# Shaping a minibinder against the pectin degradation protein KdgF

A proline, set in a loop just beyond a glycine-rich strand, is the landmark of this site on KdgF, a pectin degradation protein from Bacillota. Facing it is a helical minibinder of 83 residues. Every structure and outcome here is a computational prediction, and none comes from an assay.

Target sequence: MVIKENDAKVTVLSDLVTRTLMVHNDKMMMIRFDFKKGGIGDPHSHEIHDQVGYILSGKFELTCGGKTTIVETGDSYLANPGVVHGVVALEDGAILDVFTPIRDEFIV

Starting binder: QARYRTLEGVRRLLQEAYEEALRTGAAAADMSNFVFVASFRLAEEEKRQDVVDIYRAFLAKHGIEMTDNVRESFDRLEARVNQ

Here is the predicted structure of the unmutated complex.
Amino acid sequence: MVIKENDAKVTVLSDLVTRTLMVHNDKMMMIRFDFKKGGIGDPHSHEIHDQVGYILSGKFELTCGGKTTIVETGDSYLANPGVVHGVVALEDGAILDVFTPIRDEFIV
Amino acid sequence: QARYRTLEGVRRLLQEAYEEALRTGAAAADMSNFVFVASFRLAEEEKRQDVVDIYRAFLAKHGIEMTDNVRESFDRLEARVNQ
């Protein structure tokens, strides 16, 4: 499966944050989040999902499991099931997230 | 969004994070820590001590103890109020 960026479905989450549905099958899902400076990825945990993230661009303050870290282009993170995590965009930027199993609520 | 930038918004966000933690079983210390970190980063410099004070009062009100990770983050940010 290939999804061209122009064909990917975009969901506006706020004035400062969008979510784009990239490729997925019945087991794994790729999501891109685009942020303006000051954009918030609100804190949450996933009871059953593993989530990895990759910083495509920009600079974020990542809170993961209570630990706060500055992450930049090229950095990655892992949130195990049940781990509370969230981000603050310190610059305009983007994060690529992969979930397994898939987040059904993100399919549009 | 704008709620992280005002003191009243911070108070409401802390309460919402606590209620969400109770509903879902998520760690209240970790949920409230994110609200503090985000609010501190987005606050105007002269409001940072007020954000710290609101956060401490919230933790005391609900009997939330900081974990080691949360305490390390808190100490780092609080030190910046005095810089």
């Amino acid at each position: 499966m290939v999804i061209k960026e122009n064909d990917a479905k975009v969901t506006v989450l706020s004035d400062l944050v969008t979510r784009t549905l990239m490729v997925h099958n019945d087991k794994m899902m790729m999501i891109r989040f685009d942020f303006k400076k000051g954009g918030i990825g609100d804190p949450h945990s996933h009871e059953i999902h593993d989530q990895v993230g990759y910083i495509l661009s920009g600079k974020f303050e990542l809170t993961c499991g209570g630990k706060t870290t500055i992450v930049e282009t090229g950095d990655s993170y892992l949130a195990n099931p049940g781990v509370v995590h969230g981000v603050v965009a310190l610059e305009d930027g983007a994060i690529l997230d992969v979930f397994t199993p898939i987040r059904d609520e993100f399919i549009v | 969004q704008a709620r992280y930038r005002t003191l009243e918004g911070v108070r409401r966000l802390l309460q919402e994070a606590y209620e969400e933690a109770l509903r879902t079983g998520a760690a209240a210390a970790d949920m409230s820590n994110f609200v503090f970190v985000a609010s501190f980063r987005l606050a105007e410099e002269e409001k940072r001590q007020d954000v710290v004070d609101i956060y401490r009062a919230f933790l005391a009100k609900h009997g939330i103890e900081m974990t080691d990770n949360v305490r390390e983050s808190f100490d780092r940010l609080e030190a910046r109020v005095n810089q």

At the outset, the binder's second helix lays M31 and F34 against target P43, while R41 forms a salt bridge with target E61. The fourth helix follows target residues G65 to T68, and Y4, in the opening loop, reaches target I40 and D42. Each mutant carries one or more swaps in the binder and is compared with the baseline, the best design so far.

## E to A at position 46

E to A at position 46 leaves the binder about equally good in the prediction. Neither side chain at this third-helix position keeps in contact with the target, so the lost charge costs no visible interaction. The baseline stands.

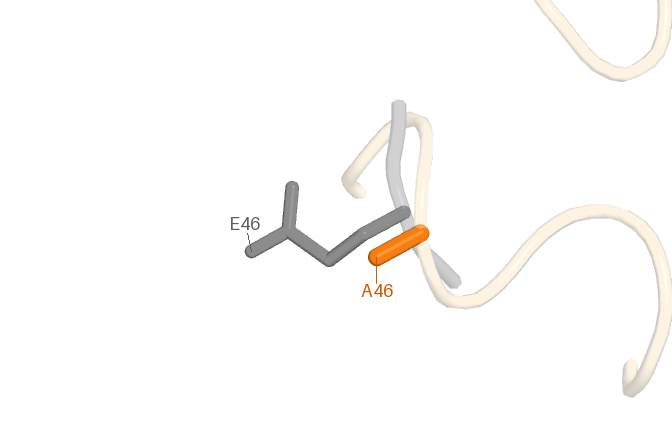
E to A at position 46, with the old side chain gray and the new one orange; target residues, blue in these close-ups, are too distant to be drawn. Dashes in these pictures mark polar contacts in a single prediction; some don't hold up in repeat predictions, and the text doesn't count them.

## V to A at position 10

V to A at position 10: a far worse predicted binder, with no reliable placement on the target. V10 lies in the first helix and has no lasting target contact, so the interface does not explain the loss. The swap is dropped.

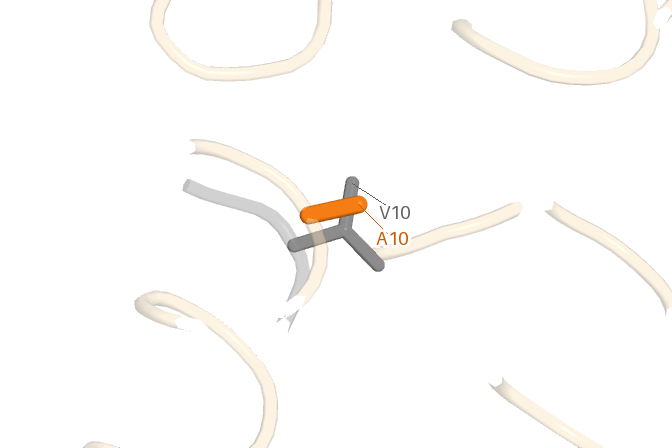
V to A at position 10, laid onto the baseline pose, with no target residue nearby.

## F to L at position 34

In a word, F to L at position 34 is predicted to be worse, and by a wide margin. The F34 ring rests on target I40, P43, T63 and the G86 to V88 strand, whereas the mutant cannot be docked with confidence. A flat ring suits a surface of proline, valine and exposed glycine backbone, and the smaller, branched leucine probably covers it less well. F34 stays.

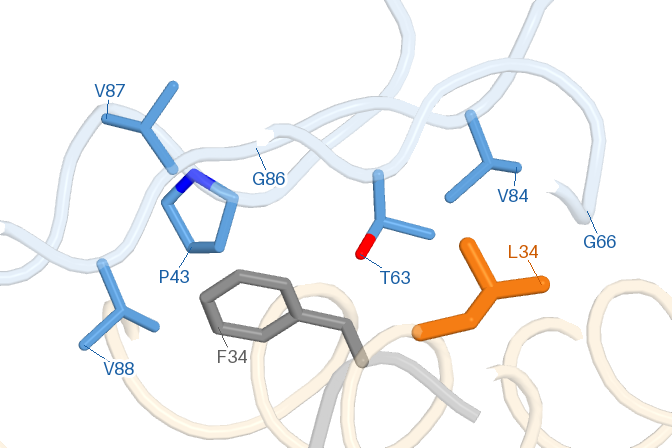
F to L at position 34, beside target P43, T63 and G86 to V88.

## M to D at position 31

Introduced into this binder, M to D at position 31 is a large setback for predicted binding. M31 lies against target P43 and V84, and with aspartate the pose becomes uncertain. A short, charged side chain is costly to strip of water and offers little to these nonpolar neighbors, which plausibly explains the result. Methionine is retained.

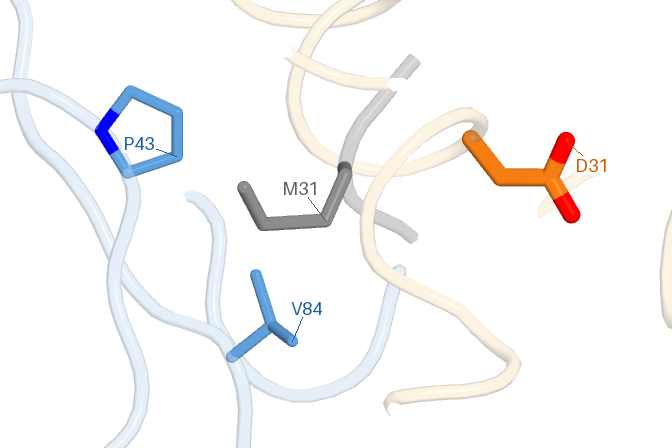
M to D at position 31, laid onto the baseline pose near target P43 and V84.

## M to F at position 31, F to I at position 34, V to Y at position 70

With these swaps, predicted target binding is diminished, and no dependable pose emerges. They alter the M31 and F34 contacts around target P43, along with the fourth-helix contact between V70 and target G66. All the replacements can pack against nonpolar surfaces, so shape may matter as well as hydrophobicity. Their effects cannot be separated, and none is kept.

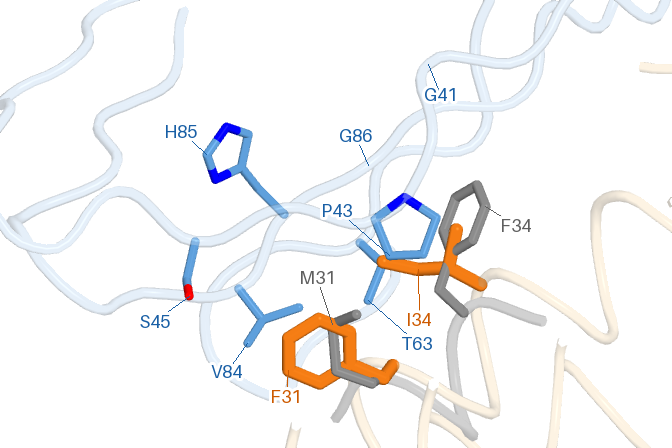
M to F at position 31 and F to I at position 34, near target P43, T63 and V84 to G86.

## L to A at position 13

As for L to A at position 13, the binder ends up binding better in the model. This first-helix position has no persistent target contact before or after. Elsewhere, binder R3 gains a salt bridge to target D42, and binder V37 now packs against target T63. The smaller side chain may let the binder settle differently, an indirect effect. This mutant becomes the baseline.

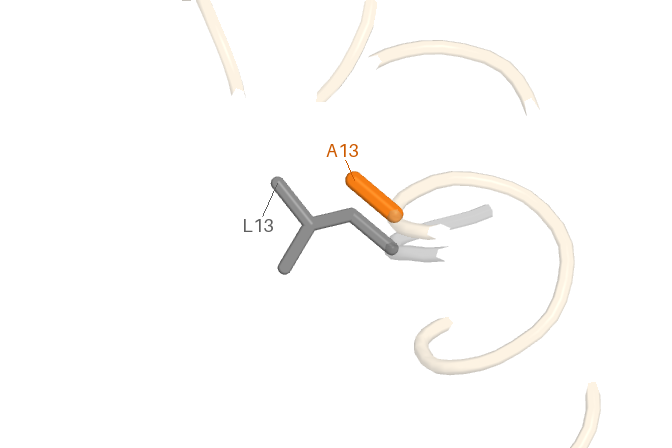
L to A at position 13, with no target residue close enough to draw.

## Y to E at position 4, A to V at position 26, V to L at position 37

These swaps leave the binder far weaker by prediction, without a trustworthy pose. In the baseline, Y4 leans on target I40, A26 grazes target S45 and V84, and V37 fits against target E61, T63 and T68. Glutamate could be unwelcome near target D42, and leucine could crowd the strands, but neither idea is tested alone. All are discarded.

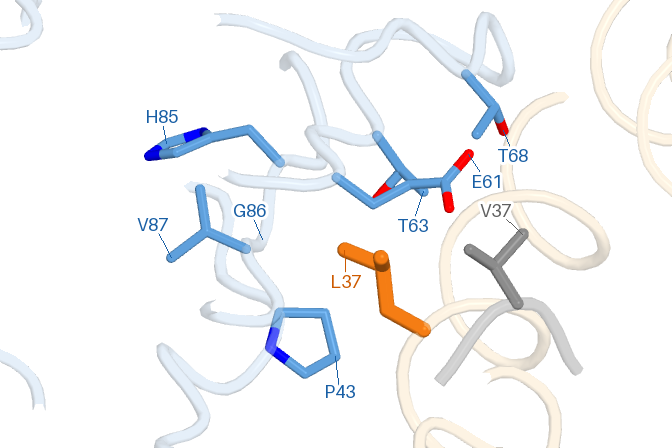
V to L at position 37, laid onto the baseline pose near target E61, T63 and T68.

## E to A at position 46, with A13 present

E to A at position 46: this time, a far worse predicted binder that cannot be placed reliably. E46 still has no stable target contact, so the contacts offer no explanation. The same swap was neutral alongside L13, suggesting either dependence on the rest of the binder or a fragile prediction. E46 remains.

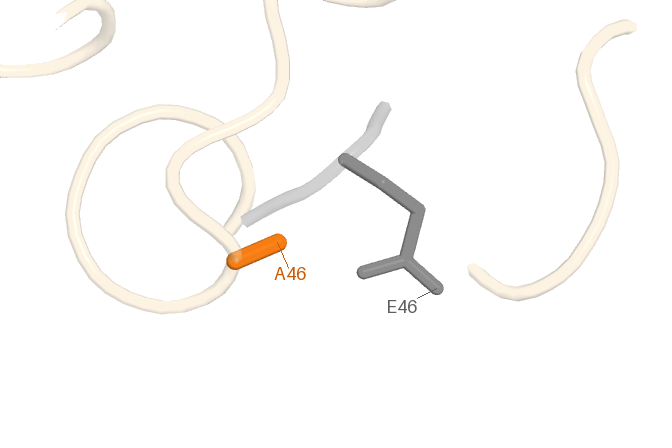
E to A at position 46, laid onto the baseline pose, with no target residue in range.

## V to F at position 10, A to S at position 26, Q to R at position 49

Summed up briefly, the prediction for this mutant is much worse. Binder S26 adds a hydrogen bond to target S45, which alanine only brushed, while positions 10 and 49 remain out of steady contact. However, binder V37 loses its packing on target T63, and binder R41 loses target L90. A new hydrogen bond evidently does not guarantee a better design, and the baseline holds.

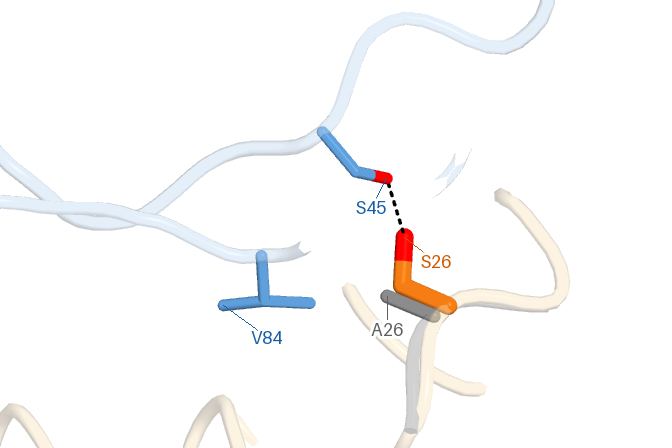
A to S at position 26, beside target S45 and V84.

## T to S at position 24, A to S at position 27, N to F at position 33

Introduced together, these swaps are an improvement for predicted binding. Positions 24 and 27 still only skim target E47 and V84, respectively. The visible change is at position 33, where a hydrogen bond to the backbone of target G66 gives way to a ring lying across target T63, G66 and T68. Threonine methyl groups and a bare glycine make a plausible bed for phenylalanine.

Binder S73 also gains packing on target T68, although F34 and V37 lose target T63 and R41 loses target L90. F33 is the likeliest contributor, but no mutant isolates it. All three swaps enter the baseline.

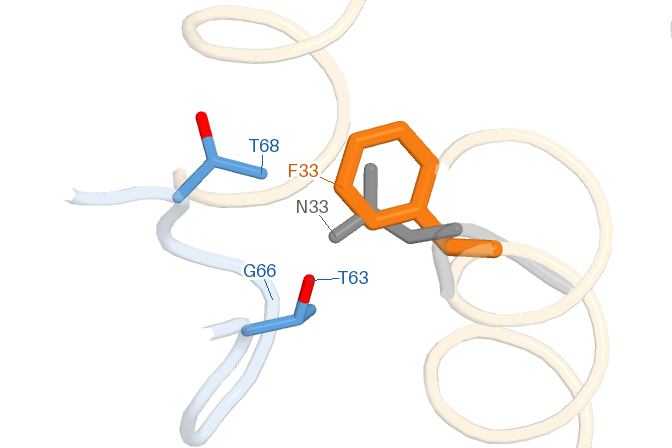
N to F at position 33, against target T63, G66 and T68.

## R to F at position 5, S to Y at position 73, R to K at position 76

In this mutant, modelled target binding is diminished. Binder S73 hydrogen-bonds to the backbone of target G66 and T68; tyrosine instead bonds to target E61 and packs on E61 and T68. K76 lacks the arginine's bond to the target T68 backbone, and F5 loses a faint touch on target L16 and G38.

Binder F33 and V37 also come off target T68, and R41 trades packing on target E61 for L90. The bulky tyrosine may disturb a close fit along the target backbone. The swaps are not kept.

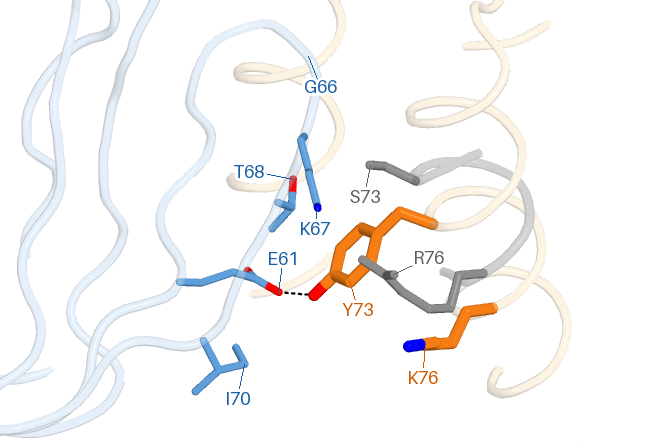
S to Y at position 73 and R to K at position 76, near target E61 and G66 to T68.

## F to K at position 34, R to Y at position 41, L to Y at position 42

As for this combination, the binder is expected to bind far worse, and its pose is unresolved. Lysine puts a charge where F34 covered the nonpolar patch around target P43. Y41 cannot form the salt bridge to target E61, and Y42 adds bulk where leucine met target I40. Any of these could be responsible, and the baseline is unchanged.

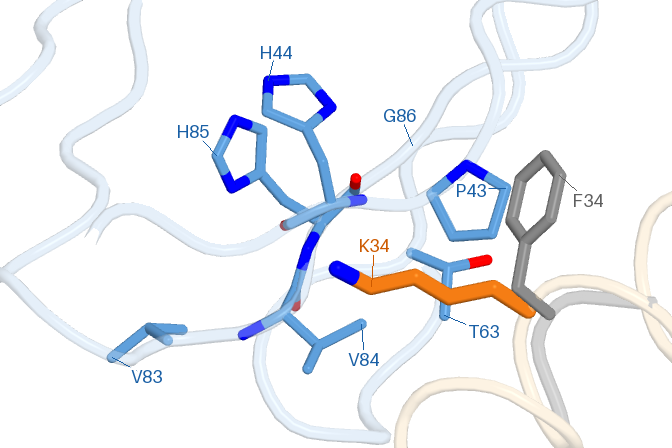
F to K at position 34, laid onto the baseline pose near target P43 and V84 to G86.

## V to A at position 10, S to V at position 32, E to P at position 45

These swaps leave the binder a stronger one, as predicted. None of the positions, in the first, second and third helices respectively, holds a target contact before or after, so the interface does not explain the gain. A change in the binder's own packing is possible. Notably, A10 was strongly unfavorable alone in the starting design, yet is accommodated here. This mutant is the new baseline.

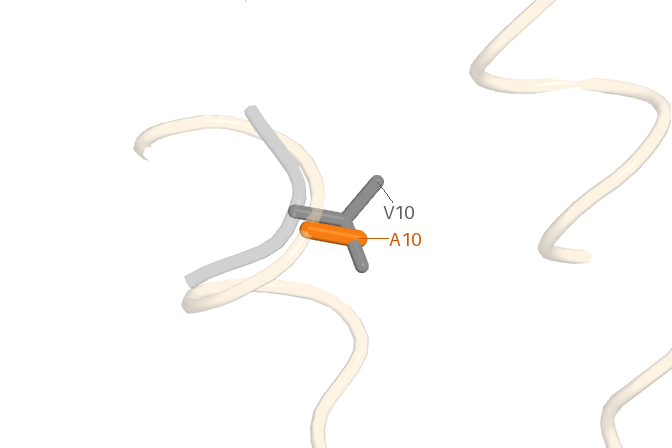
V to A at position 10, with no target residue near enough to show.

## Y to M at position 4, S to N at position 27, F to L at position 34

This set of swaps: a worse binder by computation. M4 still packs on target I40 but has no hydroxyl to bond with target D42, and position 27 stays marginal beside target V84. L34 keeps target P43 and G86, but shifts toward T63, V84 and H85, leaving I40, V87 and V88. Binder Q1 and V70 also lose their packing on target G39 and G66, respectively. The result agrees with the earlier single leucine swap, and the mutant is set aside.

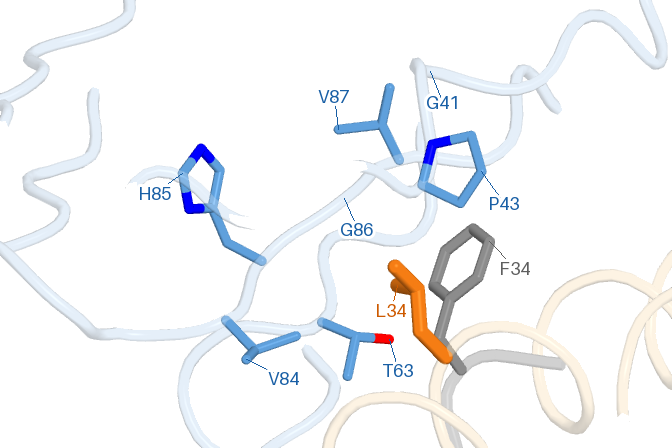
F to L at position 34, among target P43, T63 and V84 to V87.

## Q to Y at position 1, Y to Q at position 4, F to H at position 33

The short verdict on these swaps is a far worse prediction. Y1 packs on target I40 and D42 but lacks the glutamine's hydrogen bond to the I40 backbone. Q4 retains neither of the tyrosine's contacts with that pair. The smaller, more polar H33 only grazes the target patch that F33 covered. Binder F34 regains target T63, but S73 loses its bonds to the target backbone. Several parts of the interface seem to loosen at once, and the baseline stays.

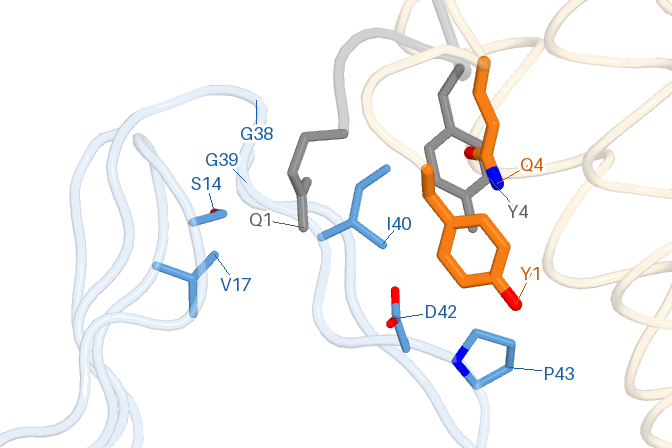
Q to Y at position 1 and Y to Q at position 4, near target G39, I40 and D42.

## R to T at position 5

Introduced into this binder, R to T at position 5 is a neutral change for predicted binding. The loop arginine only brushes target L16 and G38, and threonine makes no lasting contact, so there appears to be little to lose. The baseline keeps R5.

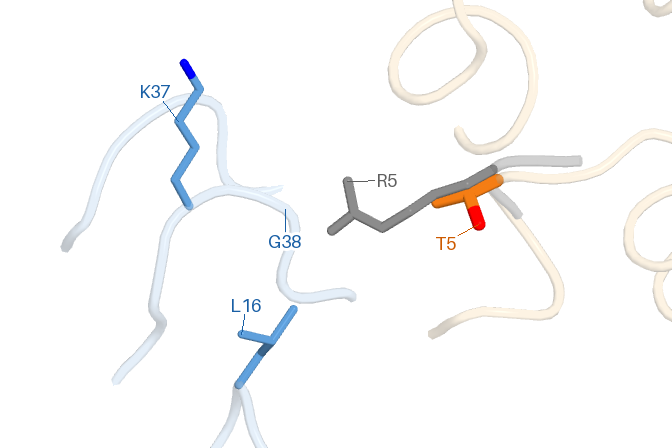
R to T at position 5, near target L16, K37 and G38.

## A to N at position 26, V to L at position 37, R to Y at position 41

With these swaps, computed target binding is diminished. Binder N26 bonds to target S45 and packs on V84, while L37 extends its reach to target T63 and V88. Y41 touches target L90 but replaces the salt bridge to target E61 with a hydrogen bond. Binder F34 picks up target T63, whereas F33 loses both T63 and G66. The added contacts may not repay the lost charge pairing and ring packing. None of the swaps is carried forward.

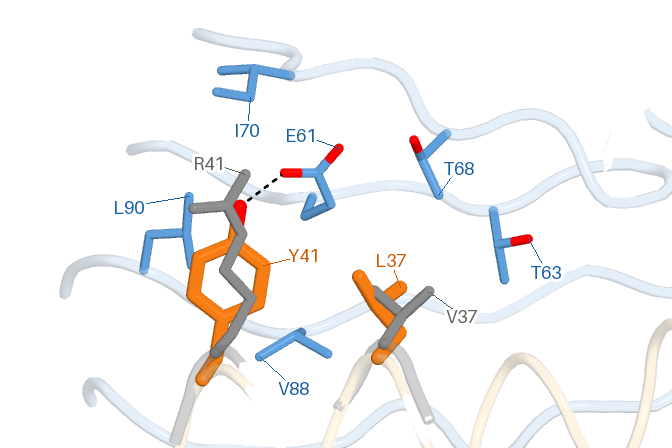
V to L at position 37 and R to Y at position 41, facing target E61, T63, T68, V88 and L90.

## A to V at position 38, R to A at position 41, S to R at position 73

As for these swaps, the binder ends up binding far worse in the model, with no credible pose. Valine adds bulk where A38 just reaches target I40 and V88. A41 removes the charged partner of target E61, and R73 puts a long side chain where serine sat snugly against the backbone of target G66 and T68. The blame cannot be assigned to any one swap, and the baseline is retained.

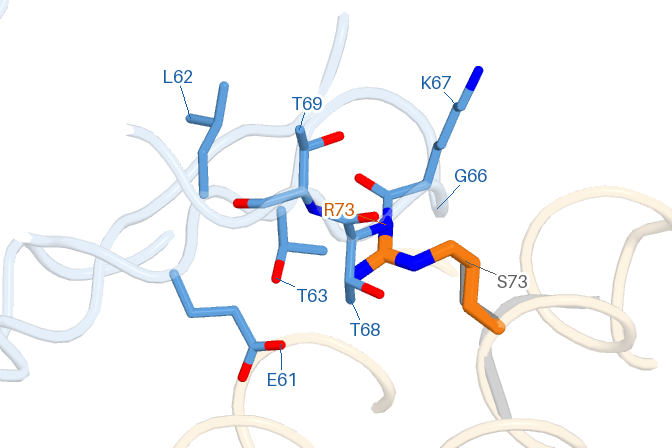
S to R at position 73, laid onto the baseline pose near target E61, T63 and G66 to T68.

## The resulting design

The best design is the mutant that introduced A10, V32 and P45, and it also inherits A13, S24, S27 and F33. It is predicted to bind far better than the starting design, with a confidently modelled interface.

Final binder: QARYRTLEGARRALQEAYEEALRSGASAADMVFFVFVASFRLAEPEKRQDVVDIYRAFLAKHGIEMTDNVRESFDRLEARVNQ

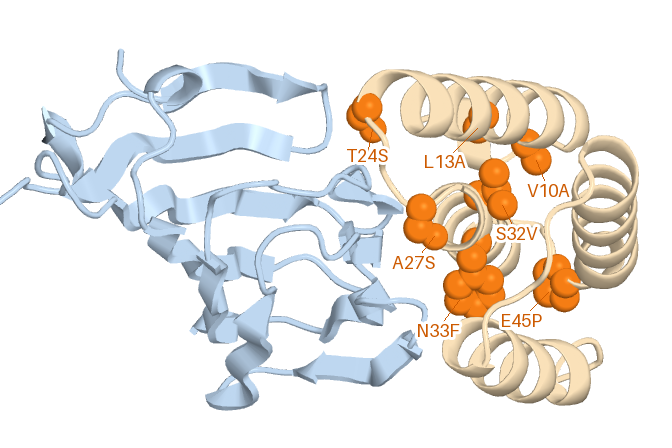
The whole final complex, with the target pale blue, the binder pale orange and the side chains that differ from the start as orange spheres.

## What the target asks of a binder

The predictions favor a nonpolar center on the binder's second helix: phenylalanine at position 34 over target I40, P43 and G86 to V88, and methionine at 31 against target P43 and V84. These positions have the clearest evidence from single swaps. Grouped swaps also support phenylalanine at 33 across target T63, G66 and T68, and a compact valine at 37.

Around this center, the favored designs keep arginine at 41 for target E61, a small serine at 73 for the target backbone, and glutamine at 1 and tyrosine at 4 for target I40 and D42. These preferences are less certain, since each position changes only in company.

The predictions argue against charge at 31 or 34, an aliphatic replacement for the ring at 34, and bulk at 73. They also warn against treating positions away from the interface as free to vary, because swaps at 10 and 46 fare very differently from one binder to the next.